# Minibinder variants against a DUF2442 domain-containing protein

The target was a DUF2442 domain-containing protein from Bacteroidota.

Target sequence: MRTLAVTEAEYIDQYRLRVTFSDETSQVIDFGPFLLIHPHPQHDKYRKLANFKRFKAERGNVVWGRDWDLIFPVAQLHQGYVGPAVY

Starting minibinder sequence: SLDPKYIEEVKKKAKKFIERYGIKGEKIASALVDFLVNNPDSKKPPDDLGEIIKKVYKEETGEDKISELIVTNITAFVIDVYNEAKEKQALEQ

Predicted complex (target, then binder):
Amino acid sequence: MRTLAVTEAEYIDQYRLRVTFSDETSQVIDFGPFLLIHPHPQHDKYRKLANFKRFKAERGNVVWGRDWDLIFPVAQLHQGYVGPAVY
Amino acid sequence: SLDPKYIEEVKKKAKKFIERYGIKGEKIASALVDFLVNNPDSKKPPDDLGEIIKKVYKEETGEDKISELIVTNITAFVIDVYNEAKEKQALEQ
């Protein structure tokens, strides 16, 4: 299998996206818990939904901002979560 | 494996990205890229890189805590540029 990549991302509601991968699978990812728990001045604008909705699939990743201000490991998205594994 | 010219390119990109957060990037970038080069069979690379970031950050700053958002972003970017370099090398064959 080639490197796992994001091929499509679609907004659902709130902070949830449906992410489709190069292996033709998809996951529904809720970015809300991670974003709301881990504030940082360089990322806080993406807690506002209008800004959160301006994501894109670019070069195999889901990214926010022209300079990739926010990005998440593809392998974690593929397993259905963001950030460190939660018990 | 990855040729040295690509290893240097990835380390340079990683360093620049890390330094966007006001963090010294040289040692962190080197450690992350070296891990990826030397551990192609890692089962959970994002978790491994995250632990390396925290360890090196503590060694350099004395601080125990770094934002999990920063750790996650650095991890994701480093993996991306590493994979890009591997793909570029493969296309040269």

All structures and binding outcomes described here were predicted by computation, and none was measured in an experiment.

## The helix 4 face and the helix 1 arginine

The first candidate carried L69→K in binder helix 4, and it was predicted to bind far more weakly than the starting design. The leucine had rested against target F34, H38 and H43. With lysine, the binder could not be placed reliably on the target. A charged amine is costly to bury among aromatic rings, which may explain the result.

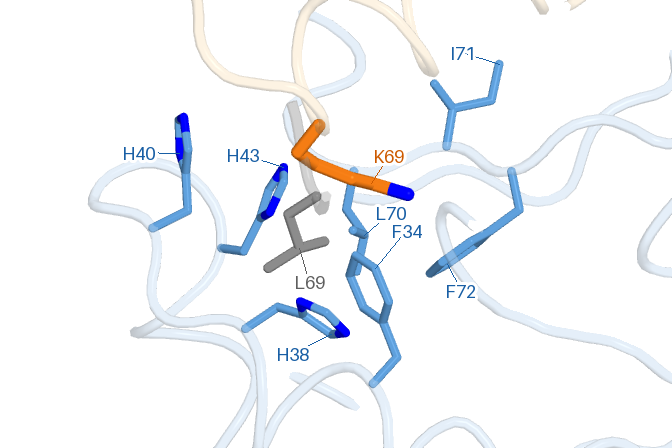
Binder substitution L69→K, with the old side chain in gray, the new one in orange and target residues, including F34, H38 and H43, in blue. Each close-up shows one of several predicted models, with close polar atoms joined by dashes; the description keeps to bonds found in a majority of the models.

With N73→H, one turn along the same helix, the modelled interface deteriorated sharply. The asparagine had hydrogen-bonded to target H43 and to the backbone of target D69 and I71. Histidine kept only the D69 bond and leaned on target L70, while binder E68 lost contact with target F34. The rigid ring probably could not reproduce the bonding geometry of the smaller amide.

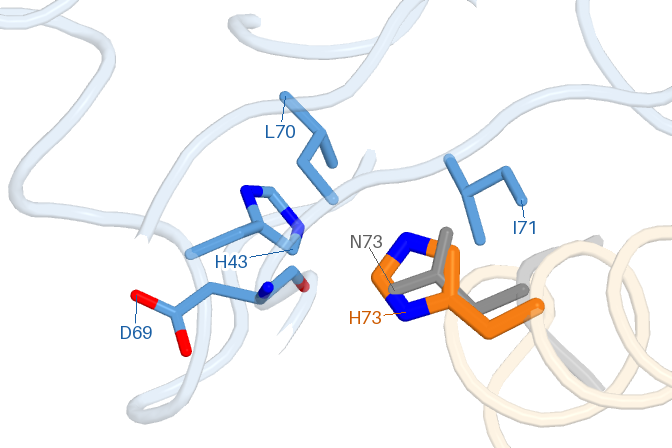
Binder N73→H beside target H43, D69, L70 and I71.

R20→H, in binder helix 1, gave a much poorer predicted binder. The arginine had formed a salt bridge with target D69 and a hydrogen bond to the backbone of target D67, while its own backbone bonded to target Q42. No dependable binding arrangement emerged for histidine, which is shorter, mostly neutral and presumably unable to replace the charge pair.

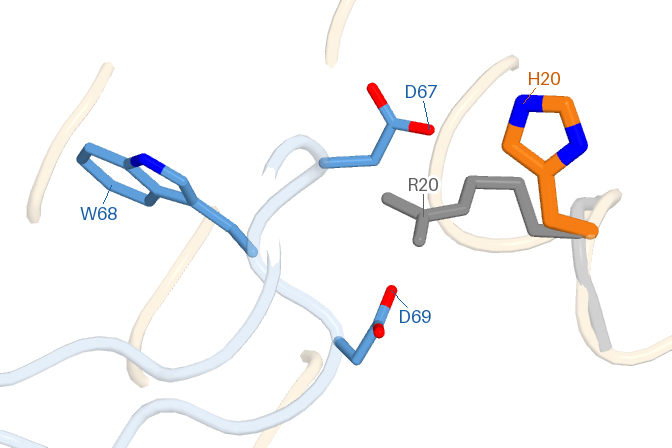
Binder R20→H, overlaid on the earlier design's pose, with target D67, W68 and D69.

Predicted affinity decreased steeply with N73→F in helix 4. The phenylalanine touched target F34, H43, L70, I71 and F72, but the asparagine's hydrogen bonds were gone, and binder N83 no longer met target T3. Broader packing apparently could not compensate for leaving the target's polar backbone groups without a partner.

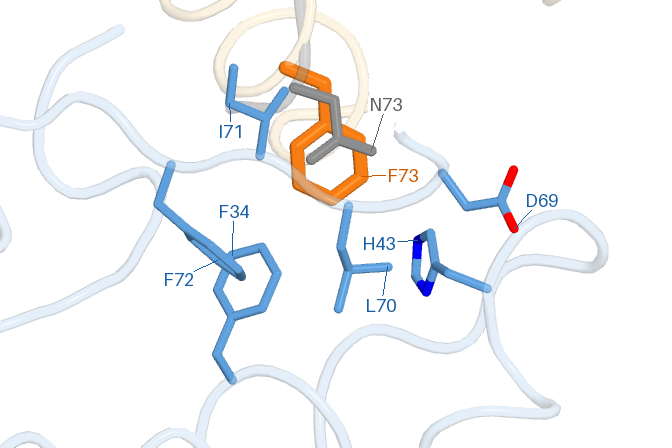
Binder N73→F among target F34, H43, D69, L70, I71 and F72.

The candidate with R20→L in helix 1 was far inferior by the score. Leucine can supply neither the salt bridge to target D69 nor the side-chain hydrogen bond to target D67, and the complex was too uncertain for new contacts to be assigned. As with histidine, the loss of a long, positively charged side chain was the likely cause.

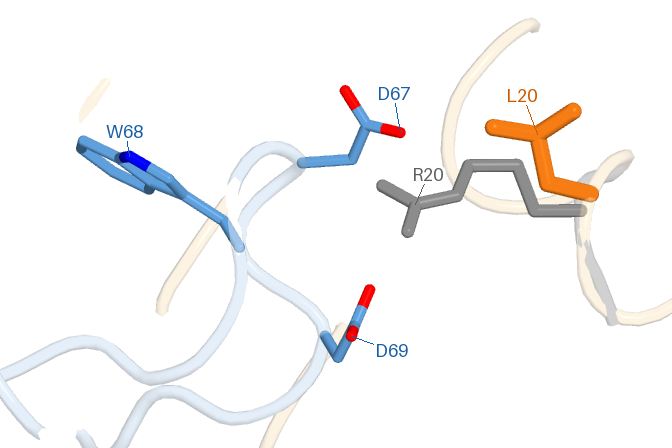
Binder R20→L, superimposed on the earlier design's pose, near target D67, W68 and D69.

A76→L, in helix 4, made the design a far poorer predicted binder. The alanine's methyl group had sat against target I71, F72 and P73, and the leucine variant had no well-defined placement. The helix may approach the target too closely here to admit a larger side chain. The starting design remained the running best.

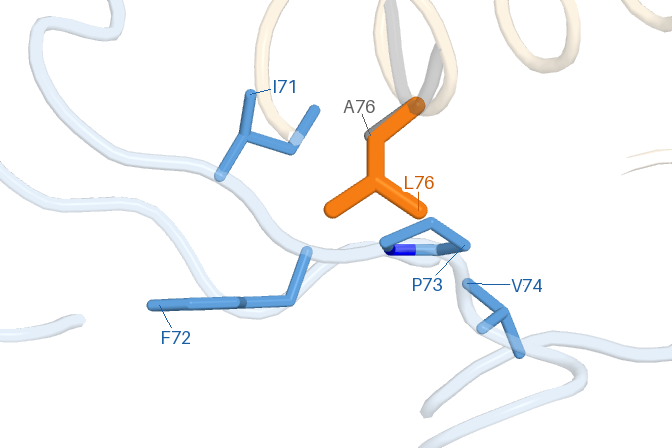
Binder A76→L, overlaid on the earlier design's pose, with target I71, F72, P73 and V74.

## The entry to helix 4 and the target's aromatic patch

With S67→N, in the binder loop leading into helix 4, the modelled interface improved. Serine had only grazed target H40, whereas asparagine hydrogen-bonded to the backbone of target P39. Elsewhere, binder Y21 gained contact with target H40, and binder L69 with target F72. The longer amide seems to have reached a partner beyond the hydroxyl's range. This candidate became the running best, and N67 was carried forward.

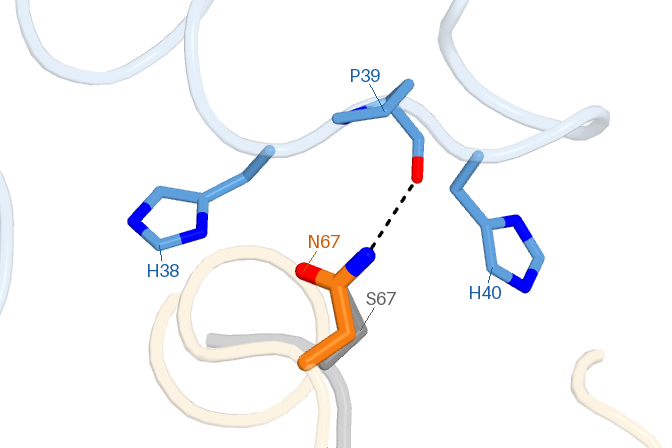
Binder S67→N alongside target H38, P39 and H40.

On that background, L69→T in helix 4 was predicted to bind much more weakly. Leucine had been surrounded by target F34, H38, H43, L70 and F72. Threonine still met F34 and H43 and added a hydrogen bond to the H38 backbone, but it no longer reached L70 or F72. Binder R20 also lost its packing against target D67. The new bond was probably a poor trade for a well-filled hydrophobic site.

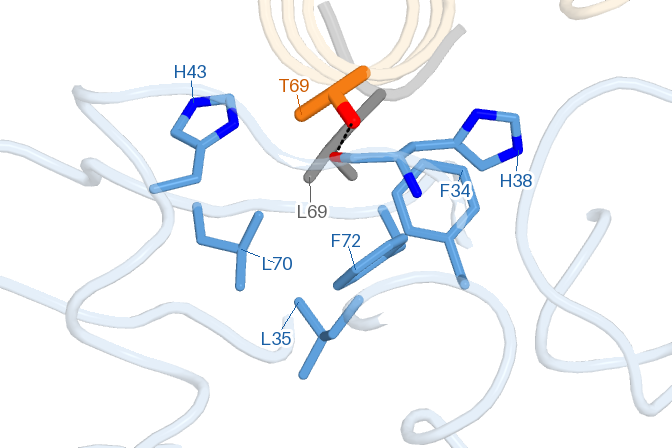
Binder L69→T with target F34, L35, H38, H43, L70 and F72.

T72→L, also in helix 4, left predicted affinity about where it was. Leucine retained the threonine's contacts with target F34, F72 and P73 and extended to target G83, while binder P46 lost touch with target Q76. The site appeared to have room for more bulk without rewarding it, and the substitution was not kept.

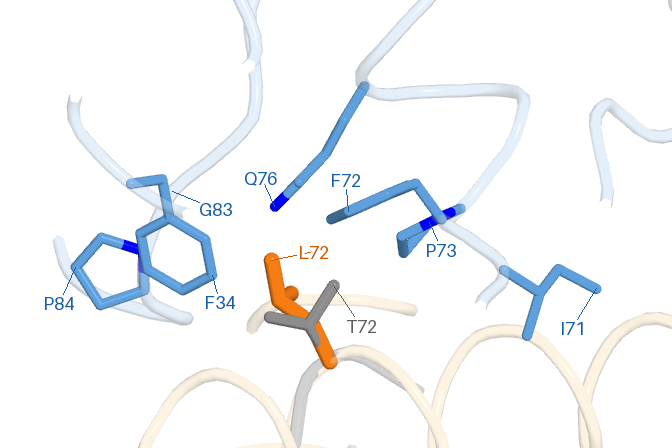
Binder T72→L and nearby target residues, including F34, F72, P73 and G83.

Y21→F, in helix 1, caused a large decrease in predicted affinity. The tyrosine had lain against target H40, Q42 and H43 and hydrogen-bonded to H43. Phenylalanine made no consistent contact with the target, and binder R20 stopped packing against target D67. Since the side chains differ only by a hydroxyl, that group probably helped hold this part of the binder in place.

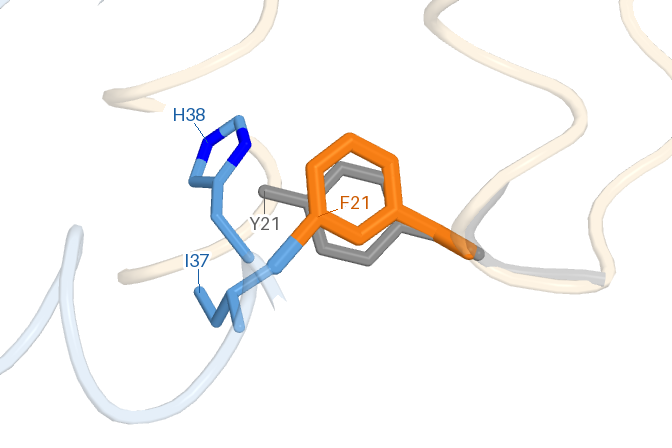
Binder Y21→F, with the old binder overlaid on the new pose, near target I37 and H38.

The helix 4 substitution N73→D was far inferior to the running best by the score. Asparagine had bonded to target H43 and the backbone of target D69 and I71, but the aspartate variant yielded no trustworthy complex. Aspartate has nearly the same shape, yet it is negatively charged and its side chain cannot donate hydrogen bonds. Together with the histidine and phenylalanine results, this suggested a need for a compact, neutral donor.

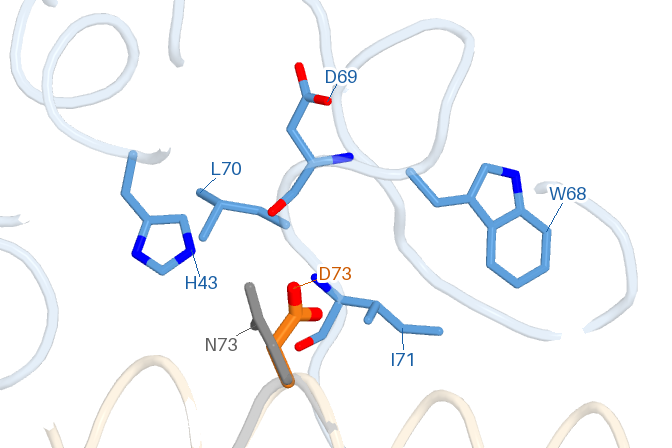
Binder N73→D, superimposed on the earlier design's pose, with target H43, W68, D69, L70 and I71.

When L69→F was made in helix 4, the modelled interface deteriorated greatly. Compared with leucine, the ring added target L35 and H40 to its neighbours but lost target F72, and binder N67 came to rest against H40. These contacts alone did not explain so large a drop. With lysine and threonine also disfavored, the site may depend on shape as well as hydrophobicity.

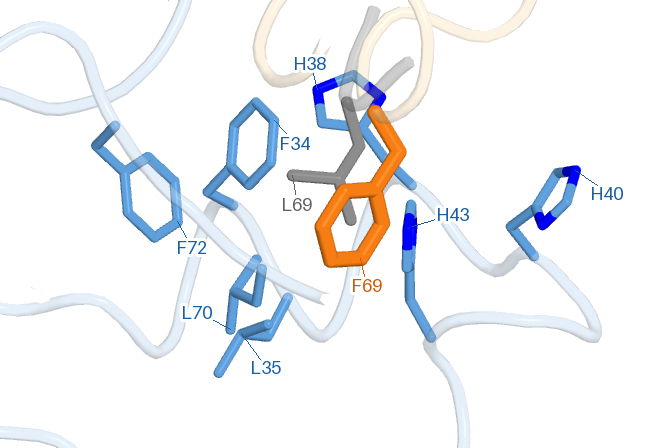
Binder L69→F among target F34, L35, H38, H40, H43, L70 and F72.

The candidate bearing T72→V in helix 4 was about level with the running best by the score. Valine, which has a methyl in place of threonine's hydroxyl, kept the contacts with target F34, F72 and P73 and added target G83. As with leucine, removing the hydroxyl seemed to matter little. The running best retained T72.

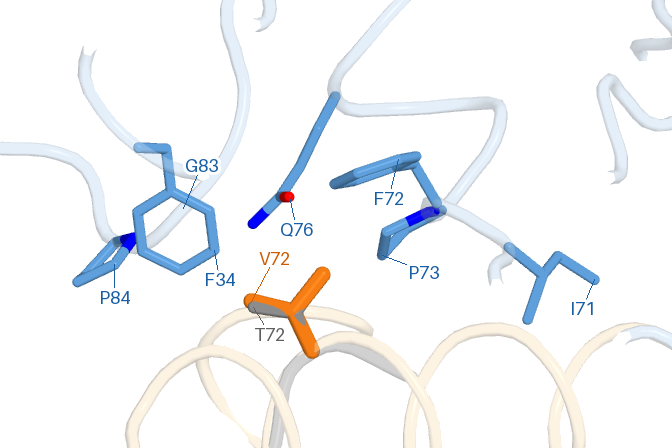
Binder T72→V shown with target residues including F34, F72, P73 and G83.

R20→N, in helix 1, was predicted to bind far more weakly. Arginine had engaged target D67 through packing and a backbone hydrogen bond, and target D69 through a salt bridge. Asparagine merely brushed target Q42 and D69. Polarity alone therefore appeared insufficient without arginine's reach and charge.

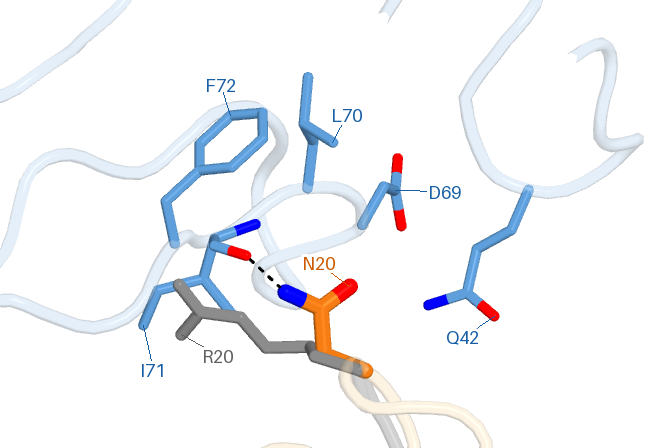
Binder R20→N, with the old binder superimposed on the new pose, beside target Q42, D69, L70, I71 and F72.

## Helix 3 and the flanks of the interface

Predicted affinity increased with D47→E in binder helix 3. Aspartate had made only marginal contact with target Q76, Y81 and A85, while glutamate formed hydrogen bonds to Q76 and Y81. The charge was unchanged, so the gain plausibly came from the reach of the extra methylene. The candidate, carrying N67 and E47, became the running best.

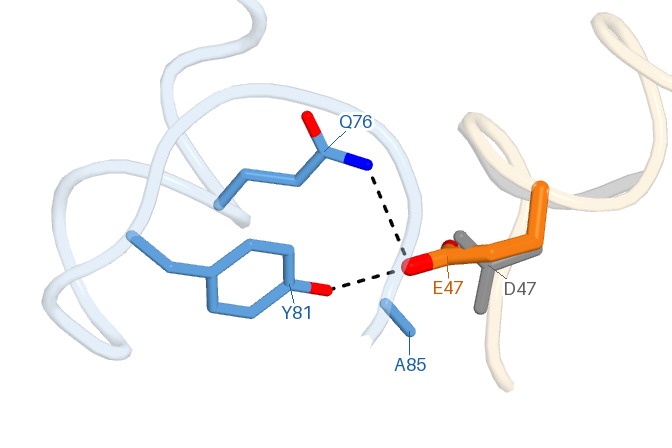
Binder D47→E facing target Q76, Y81 and A85.

E68→H, at the start of helix 4, produced a poorer predicted binder and was not kept. Glutamate had lain against target F34 and H38, and histidine preserved those contacts while adding target P84. The packing offered no clear reason for the decline, although the loss of negative charge near a helix's amino terminus, where it is generally stabilizing, may have contributed.

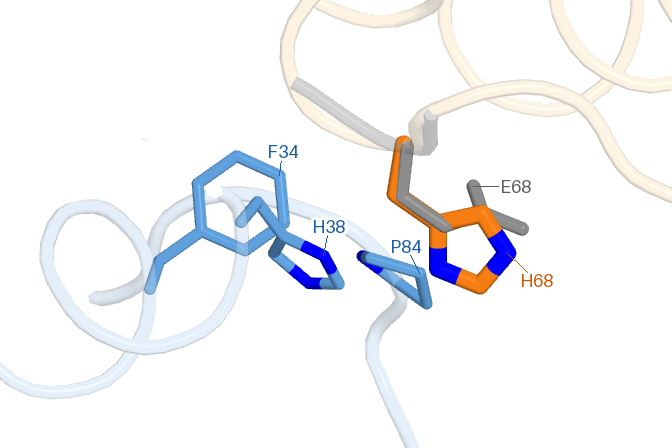
Binder E68→H next to target F34, H38 and P84.

P46→V, in helix 3, was predicted to bind more tightly. Proline had touched target P73 and Q76, and valine kept only P73, but contacts shifted elsewhere. Binder Y21 gained a hydrogen bond to target Q42, binder K44 met target Y87, and binder E47 gave up its bonds to target Q76 and Y81 while settling against target V86. Binder T72 lost contact with target F72.

Removing proline's backbone constraint may have let the binder sit better against the target's C-terminal tail, though no single contact could be credited. V46 joined N67 and E47 in the running best.

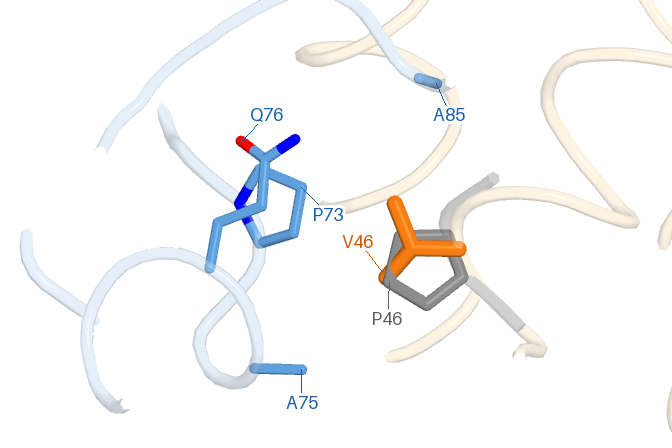
Binder P46→V with target P73, A75, Q76 and A85.

N67→S, which restored the starting residue in the loop before helix 4, was inferior by the score. The hydrogen bond to the backbone of target P39 disappeared, and serine only skimmed target H38. Binder V46 picked up target Q76, but binder Y21 lost its bond to target Q42, and binder K44 and E47 parted from target Y87 and V86, respectively. The asparagine thus seemed to remain useful in this background, and it was retained.

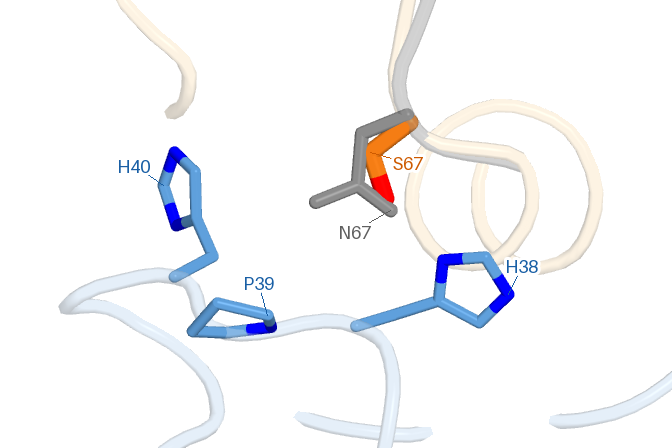
Binder N67→S beside target H38, P39 and H40.

With R20→N in helix 1, now made alongside V46, E47 and N67, predicted affinity decreased. Arginine's salt bridge to target D69 and hydrogen bond to the backbone of target D67 gave way to a faint contact with target Q42. Binder V46 gained target Q76, and binder K44 lost target Y87. Binder N73 gained a bond to the backbone of target D69 but stopped packing against target I71. The penalty was milder than for the same substitution earlier, perhaps because the altered helix 3 gave extra support, but R20 stayed.

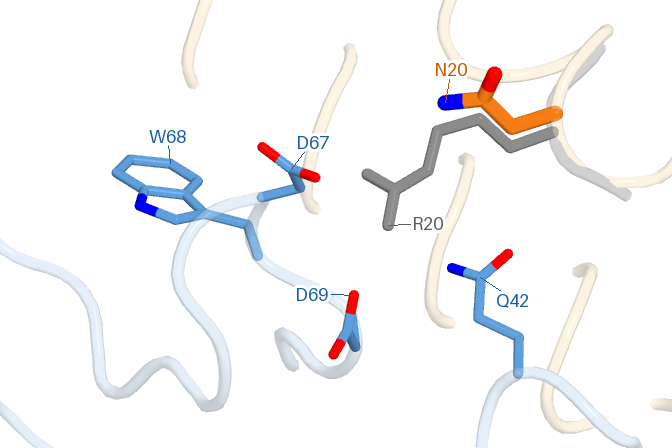
Binder R20→N near target Q42, D67, W68 and D69.

## The whole interface

The best design overall combined P46→V, D47→E and S67→N. It was a far better predicted binder than the starting design, and its interface was modelled with confidence.

Final minibinder sequence: SLDPKYIEEVKKKAKKFIERYGIKGEKIASALVDFLVNNPDSKKPVEDLGEIIKKVYKEETGEDKINELIVTNITAFVIDVYNEAKEKQALEQ

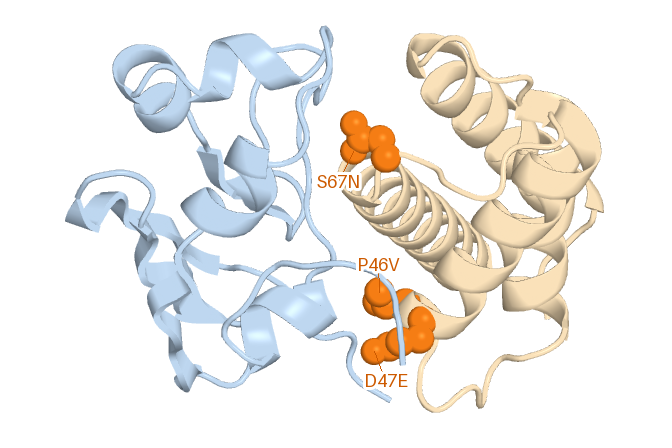
The whole final complex, with the target in pale blue, the binder in pale orange and the side chains that differ from the start as orange spheres.

The predictions favored a binder that laid helix 4 across the target's aromatic patch and secured it with well-placed polar groups. Binder position 69 did best with leucine, fitted among target F34, H38, H43, L70 and F72. Binder position 73 favored asparagine, able to bond to the target backbone at I71, and position 76 favored alanine over leucine. In binder helix 1, the preferred residues were arginine at 20, paired with target D69, and tyrosine at 21, bonded to target H43. Binder F77 against target W68, and the salt bridges from binder D80 and E84 to target R59, appeared in both the starting and final models but were never varied.

Around this core, the predictions favored asparagine at binder position 67, reaching the backbone of target P39, along with valine at 46 and glutamate at 47 and 68 of the binder. Binder position 72 was tolerant, with threonine, valine and leucine faring about equally.

By these predictions, the changes to avoid in the binder were a shorter, uncharged residue at 20, removal of the hydroxyl at 21, a charged, small polar or aromatic residue at 69, a ring or negative charge at 73, and added bulk at 76. Touching more of the target did not in itself raise predicted affinity, and fit and hydrogen-bond geometry appeared to matter more.